The target is the group II intron reverse transcriptase/maturase from Kyrpidia.

Target sequence: MDRPWKLKFLGFSMYKRKAGEIRIRLARQSIERVKAKTRTLTARNTPIAMEERIRRLNTYLGGWIGYFALAETPSTFEEIEGWIRRRLRMCLWKQWKRVRTRYRELRALGLPEWVVHQFANARKGPWRMAHGPMNRALGNAYWQAQGLMSLTERYRRLRQSW

Starting minibinder: QEEKAKKVLKTLKKIKKRLKRLLKRLAASGSSSSTKSAISEYQLQLYIAKLLIRRAKKALKRKDFGPLFMIDKIIFMAKELEKVLRKV

Modelled complex:
Amino acid sequence: MDRPWKLKFLGFSMYKRKAGEIRIRLARQSIERVKAKTRTLTARNTPIAMEERIRRLNTYLGGWIGYFALAETPSTFEEIEGWIRRRLRMCLWKQWKRVRTRYRELRALGLPEWVVHQFANARKGPWRMAHGPMNRALGNAYWQAQGLMSLTERYRRLRQSW
Amino acid sequence: QEEKAKKVLKTLKKIKKRLKRLLKRLAASGSSSSTKSAISEYQLQLYIAKLLIRRAKKALKRKDFGPLFMIDKIIFMAKELEKVLRKV
């Protein structure tokens, strides 16, 4: 990896903008690493409470974003945050093993009854179910209320402070 | 925290000067494949050093060394830059 366009240092890679300006982004390997760690922290077969998963995520992500906010690509952090939330929705869906449990939990989220009925009886896998109406009901406000840190908000604050 | 920020800023300024001198020397050396690779590497390191200087200066100006400035990460990155430049 000695090509100038693929050069990396400390987890960042360089790219040049149209005017020749140098900017940095996360190296590909850094994105792969945060996803690998997040998969471990959100493994649906791990028998831990959602509160504990969020605590572990916050500890890891807090340190991680403090380091990687040096990168100049805010869309990358938005994508990672969305991916993490979908992982967490998948964990909830996996915890709701019985249709009876799905009815109860979906109603508690305030979803319309026809949506509750459709979703509680769905046969789709957890990753597919973590998208669509689940995304809206278990969106940014829900996870913030559960104590999950916001990568994009923390990134914005770090960049504005610098 | 303030003394740490002052120290790391001094270190980063030395790193910046050294990287500028190395880039000037390499620009005079020609255009071999290995020269181009070294130039790109020092350009990335110089850009990172400049960003870290800006952060350290801002923390000192505002007297703000809390978690949002992450001064310990700046210190870590400065030490890593020193390591790679010792080999040059």
């Amino acid at each position: 990896m000695d090509r100038p366009w693929k050069l990396k240092f400390l987890g960042f890679s360089m790219y040049k903008r149209k005017a020749g300006e140098i900017r940095i982004r996360l190296a590909r390997q850094s994105i792969e690493r945060v996803k690998a760690k997040t998969r471990t922290l959100t493994a649906r077969n791990t028998p831990i409470a959602m509160e504990e998963r969020i605590r572990r995520l916050n500890t890891y992500l807090g340190g991680w974003i403090g380091y990687f906010a040096l990168a100049e690509t805010p869309s990358t952090f938005e994508e990672i945050e969305g991916w993490i939330r979908r992982r967490l929705r998948m964990c909830l869906w996996k915890q709701w093993k019985r249709v009876r449990t799905r009815y109860r939990e979906l109603r508690a989220l305030g979803l319309p009854e026809w949506v509750v009925h459709q979703f509680a009886n769905a046969r789709k896998g957890p990753w597919r179910m973590a998208h669509g109406p689940m995304n809206r009901a278990l969106g940014n406000a829900y996870w913030q209320a559960q104590g999950l840190m916001s990568l994009t908000e923390r990134y914005r604050r770090l960049r504005q402070s610098w | 925290q303030e003394e740490k920020a002052k120290k790391v800023l001094k270190t980063l300024k030395k790193i910046k000067k050294r990287l500028k001198r190395l880039l000037k020397r390499l620009a005079a050396s020609g255009s071999s494949s290995s020269t181009k690779s070294a130039i790109s590497e020092y350009q990335l390191q110089l850009y990172i050093a400049k960003l870290l200087i800006r952060r350290a200066k801002k923390a000192l100006k505002r007297k703000d060394f809390g978690p949002l400035f992450m001064i310990d990460k700046i210190i870590f990155m400065a030490k890593e830059l020193e390591k790679v430049l010792r080999k040059v």

All structures and binding effects described here are computed estimates, with no experimental test behind them.

What does K58→R do in helix 2 of the starting binder, the first reference?

Prediction: Computed binding stays about level, and the mutation is not kept. Lysine only grazes target S161 and W162, while arginine rests against W162 without a clear benefit.

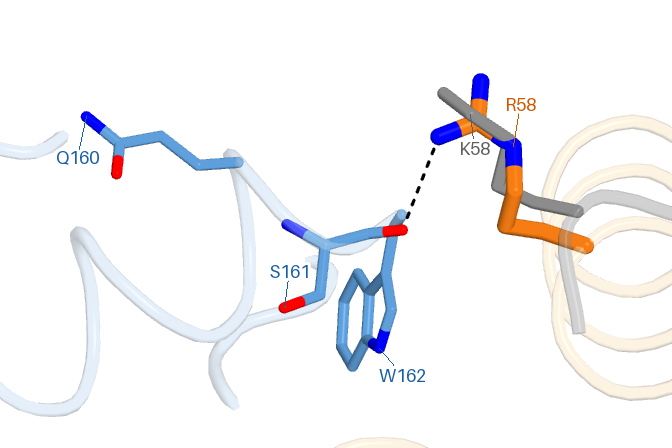
K58→R near target Q160, S161 and W162, with the old side chain gray, the new one orange and target residues blue. Throughout, dashed lines are the polar contacts of just the one model drawn; only those that persist from model to model count as bonds in the text.

How does L44→G, also in helix 2, compare with the reference?

Prediction: The mutant underperforms in silico. Leucine nestles among target L7, K8, F9 and M14, whereas glycine only brushes L7 and M14. Binder Q45 and I48 also lose target F9. New contacts with target K6 and L7 apparently cannot replace this hydrophobic packing.

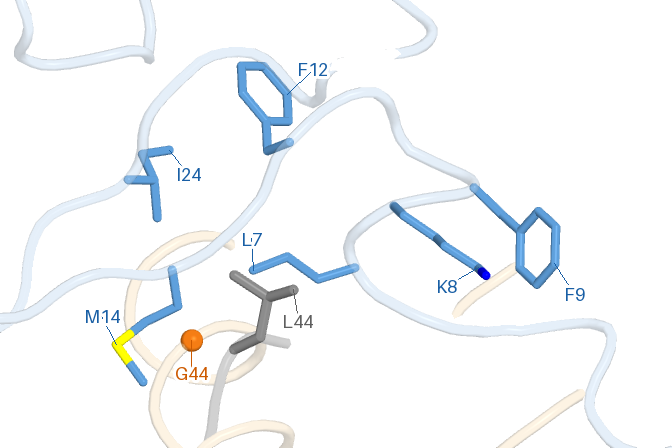
L44→G among target L7, K8, F9 and M14.

What happens with E80→F in helix 3?

Prediction: Computed binding goes down. Phenylalanine keeps glutamate's contact with target L10 and adds K6 and F9. However, binder E41 and L44 lose target L7, and binder Y47 loses target R23, suggesting that accommodating the ring disturbs helix 2.

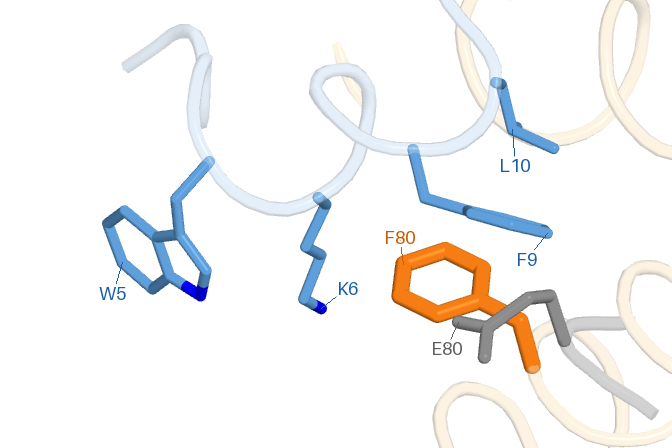
E80→F beside target W5, K6, F9 and L10.

What is the effect of M77→Q in the same helix?

Prediction: The mutant is predicted to bind far worse. Methionine lies against target L10 and Y67, but with glutamine the binder cannot be placed reliably. An amide is probably too polar for this hydrophobic patch.

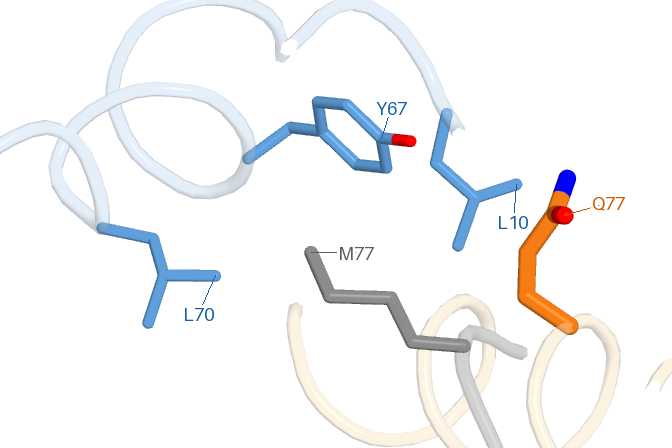
M77→Q laid onto the reference pose, with target L10, Y67 and L70.

How do R62→K in helix 2 and L81→R in helix 3 fare together?

Prediction: The pair roughly matches the reference in silico and is not kept. Binder position 62 loses its hydrogen bond to the backbone of target S161. Position 81 trades target F9 for L10 and sits near the target's similarly charged R33. The binder adopts a different pose, so this does not show that arginine suits leucine's original site.

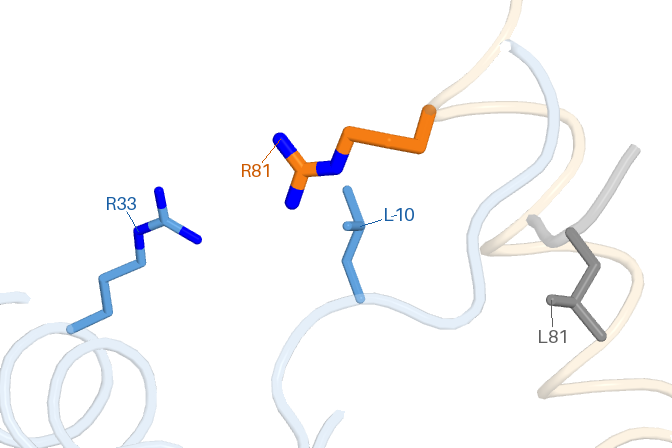
L81→R near target L10 and R33, with the old binder laid onto the new pose.

What about I48→E with K58→N, both in helix 2?

Prediction: Computed binding goes down sharply. Isoleucine presses against target F9, while glutamate, in an altered pose, only skims L10 and G11. Asparagine loses lysine's faint contacts. A charge at a hydrophobic site is a plausible cause, although neither mutation is tested alone.

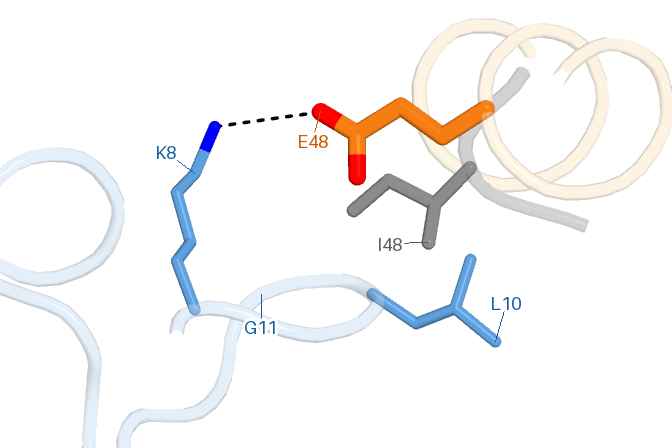
I48→E near target K8, L10 and G11, with the old binder laid onto the new pose.

Does L51→H in helix 2 change anything?

Prediction: The mutant is predicted to bind about as well, and the reference stands. Histidine retains target L70 and exchanges I24 for W162. With contacts also gained and lost elsewhere, the changes may cancel out.

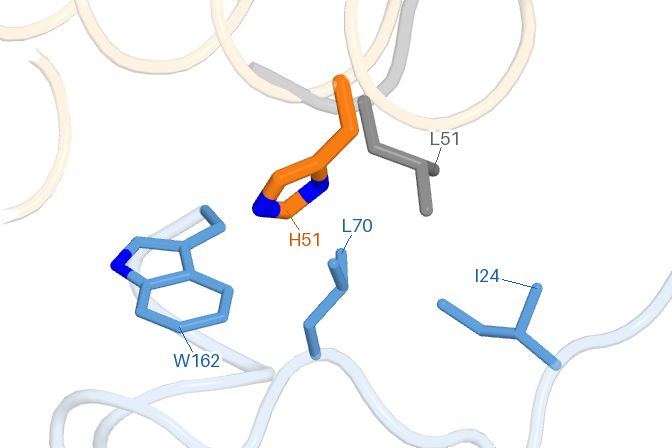
L51→H with target I24, L70 and W162.

What follows from combining Q45→L and I48→V in helix 2?

Prediction: This mutant underperforms in silico. Both original residues touch target F9. The new leucine only grazes target L7 and L10, valine meets target L70, and binder L44 loses F9 too. Uncovering that aromatic ring probably hurts, though the two mutations' effects cannot be separated.

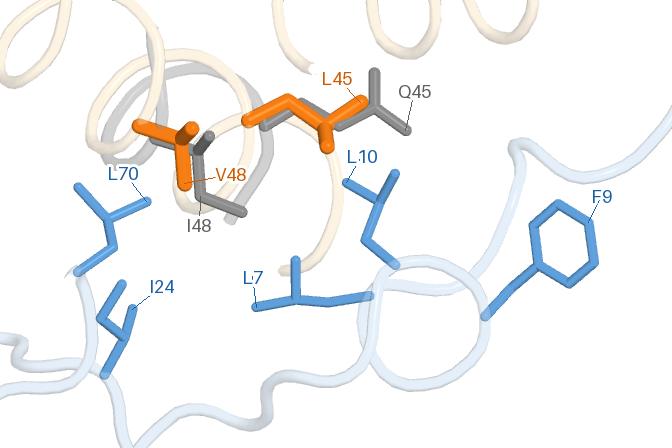
Q45→L and I48→V with target L7, F9, L10, I24 and L70.

How does M70→Q, in the loop between helices 2 and 3, fare?

Prediction: Computed binding goes up, and this mutant becomes the reference. Both side chains lie against target G66, and binder L68 loses target L158, so the contacts do not explain the gain. A polar residue may simply suit this loop better.

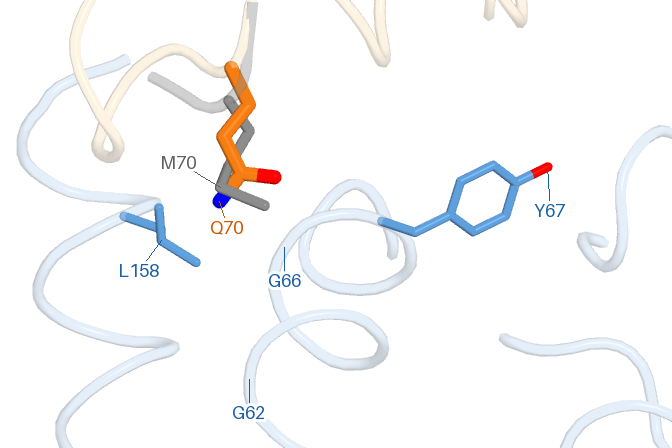
M70→Q near target G62, G66, Y67 and L158.

What does R55→W in helix 2 do to this reference?

Prediction: The mutant is predicted to bind worse. Tryptophan keeps arginine's contact with target W162 and reaches L70, but binder L52 loses its own contact with L70. The bulky ring may displace useful packing, outweighing new hydrogen bonds nearby.

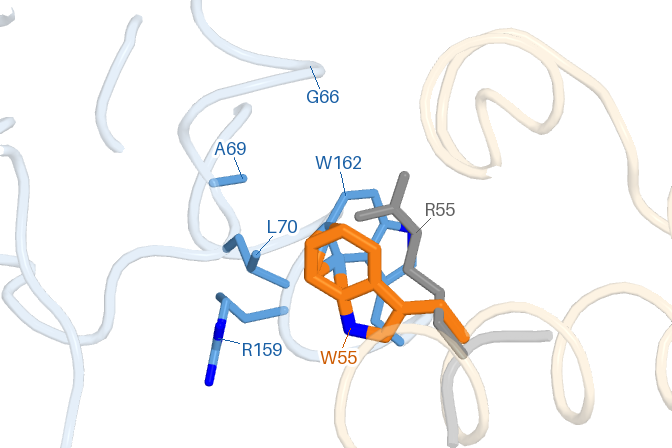
R55→W near target L70, R159 and W162.

What happens with L81→Y in helix 3?

Prediction: Computed binding goes down steeply. Leucine sits against target F9, whereas the tyrosine mutant has no dependable pose. A larger, more polar side chain may fit poorly there.

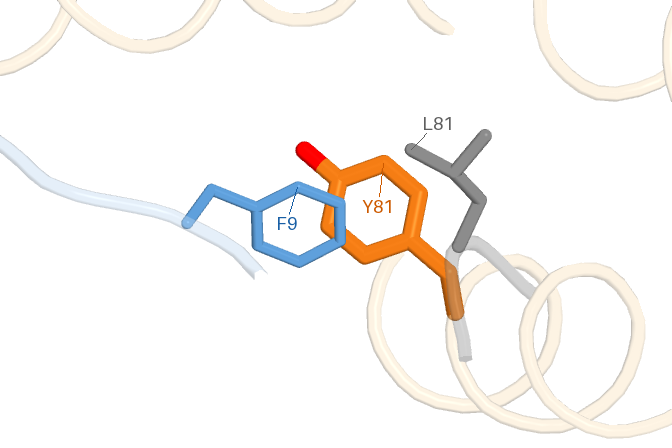
L81→Y laid onto the reference pose beside target F9.

And with L81→H?

Prediction: This mutant also underperforms in silico by a wide margin, again without a reliable pose. Since arginine here accompanies a rearranged complex, the original arrangement against target F9 seems to favor an aliphatic side chain.

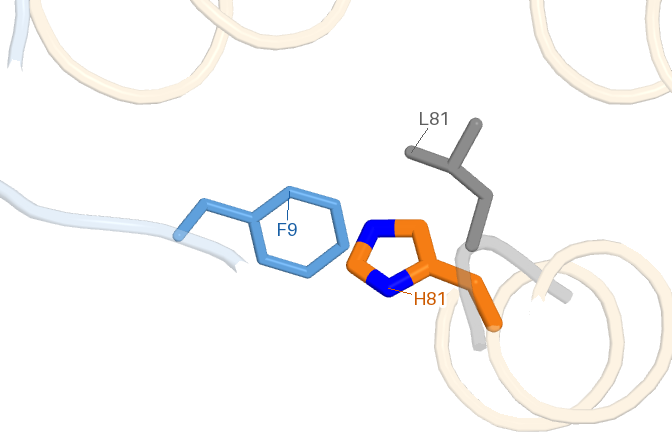
L81→H laid onto the reference pose beside target F9.

How does R55→V in helix 2 compare?

Prediction: It is predicted to bind much worse. Valine still touches target W162, but binder L68 loses its backbone hydrogen bond to that residue, and binder F69 loses target S161 and W162. Given the tryptophan result, arginine's flexible reach or polarity may help seat this region.

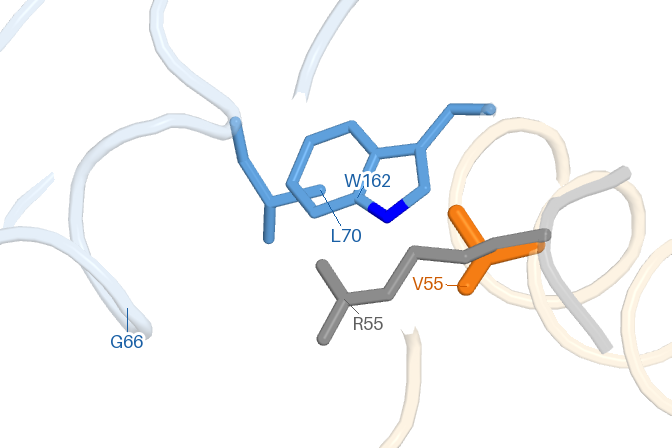
R55→V with target G66, L70 and W162.

What comes of L52→D in helix 2 plus P67→Q in the loop?

Prediction: Computed binding goes down greatly. In the reference, leucine contacts target L70 and proline brushes target L158, but the mutant has no trustworthy placement. A charge facing L70 or a looser loop could be responsible.

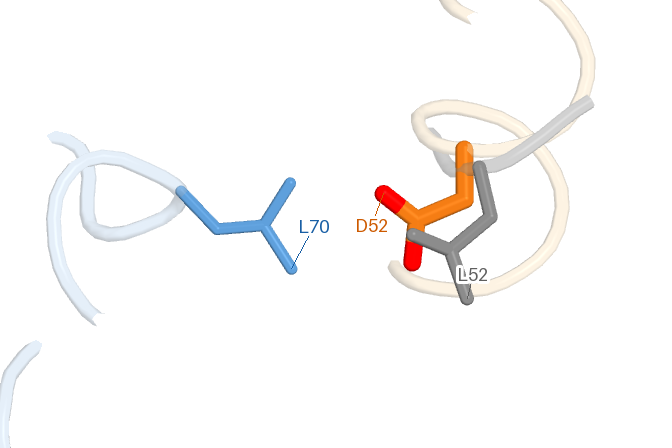
L52→D laid onto the reference pose beside target L70.

What does K58→R do now that the binder carries Q70?

Prediction: The mutant outperforms the reference in silico and replaces it. Like lysine, arginine rests against target W162, but it adds a hydrogen bond to that residue's backbone, and binder L68 regains target L158. The same mutation is neutral in the starting design, so its value appears to depend on context.

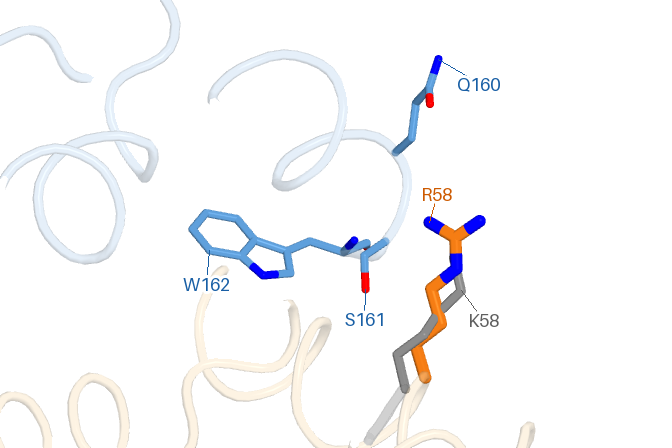
K58→R near target Q160, S161 and W162.

How do S40→L and Y47→R in helix 2 fare together?

Prediction: The mutant is predicted to bind better and becomes the reference. Leucine settles against target M14, which serine scarcely reaches. Arginine preserves tyrosine's contacts with target I22, R23 and I24, including the hydrogen bond to the I22 backbone, and replaces a hydrogen bond to target E72 with a salt bridge. Added packing and charge pairing plausibly outweigh repulsion from R23, but neither mutation can be credited alone.

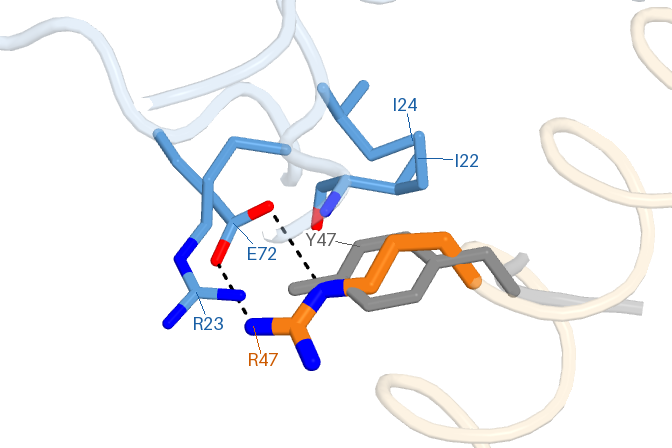
Y47→R with target I22, R23, I24 and E72.

What is the effect of Q70→E in the loop?

Prediction: Computed binding is about unchanged, and Q70 stays. Glutamine now only skims target G66, L158 and W162, and glutamate likewise skims G66 and Y67. Such light contact may explain why the charge is tolerated.

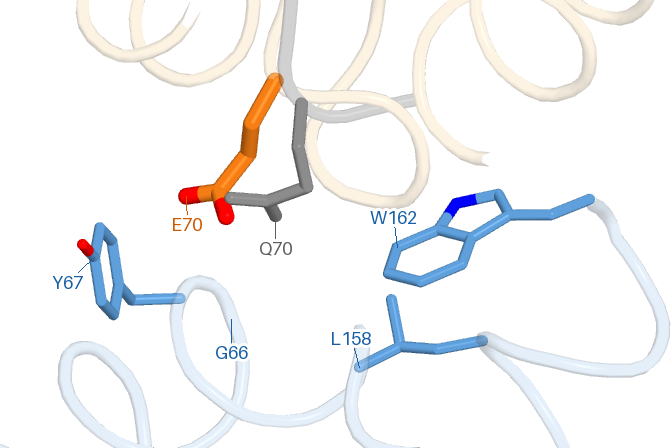
Q70→E near target G66, Y67, L158 and W162.

The best design overall carries S40→L, Y47→R, K58→R and M70→Q, and is predicted to bind far better than the start, with a confidently modeled interface.

Final sequence: QEEKAKKVLKTLKKIKKRLKRLLKRLAASGSSSSTKSAILEYQLQLRIAKLLIRRAKRALKRKDFGPLFQIDKIIFMAKELEKVLRKV

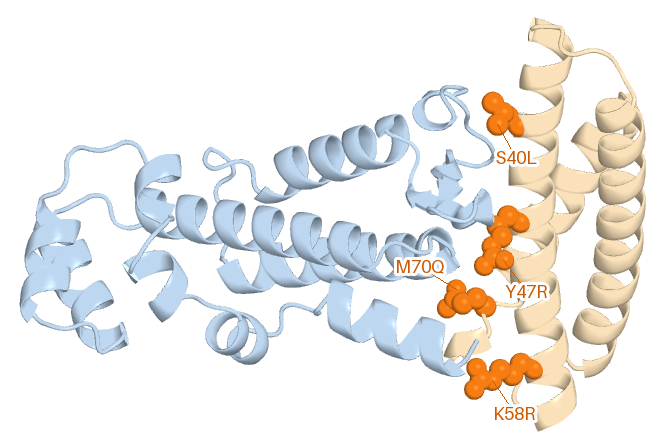
The final complex, with the target pale blue, the binder pale orange and side chains that differ from the start as orange spheres.

What does this target want from a binder?

The predictions favor a hydrophobic center: binder L44, I48 and L81 around target F9, binder M77 against target L10 and Y67, and binder L52 against target L70. Alongside it, they favor the combination of leucine at binder position 40, facing target M14, and arginine at 47, paired with target E72. Near target W162 they prefer arginines at binder positions 55 and 58, while loop position 70 does well with glutamine or glutamate.

They argue against stripping away the side chain at binder position 44, putting polar or charged groups at 77 and probably at 48 and 52, shortening 55 to valine, or placing aromatic rings at 55, 80 or 81. A side chain that touches more of the target can still lower computed binding when its neighbors lose their contacts.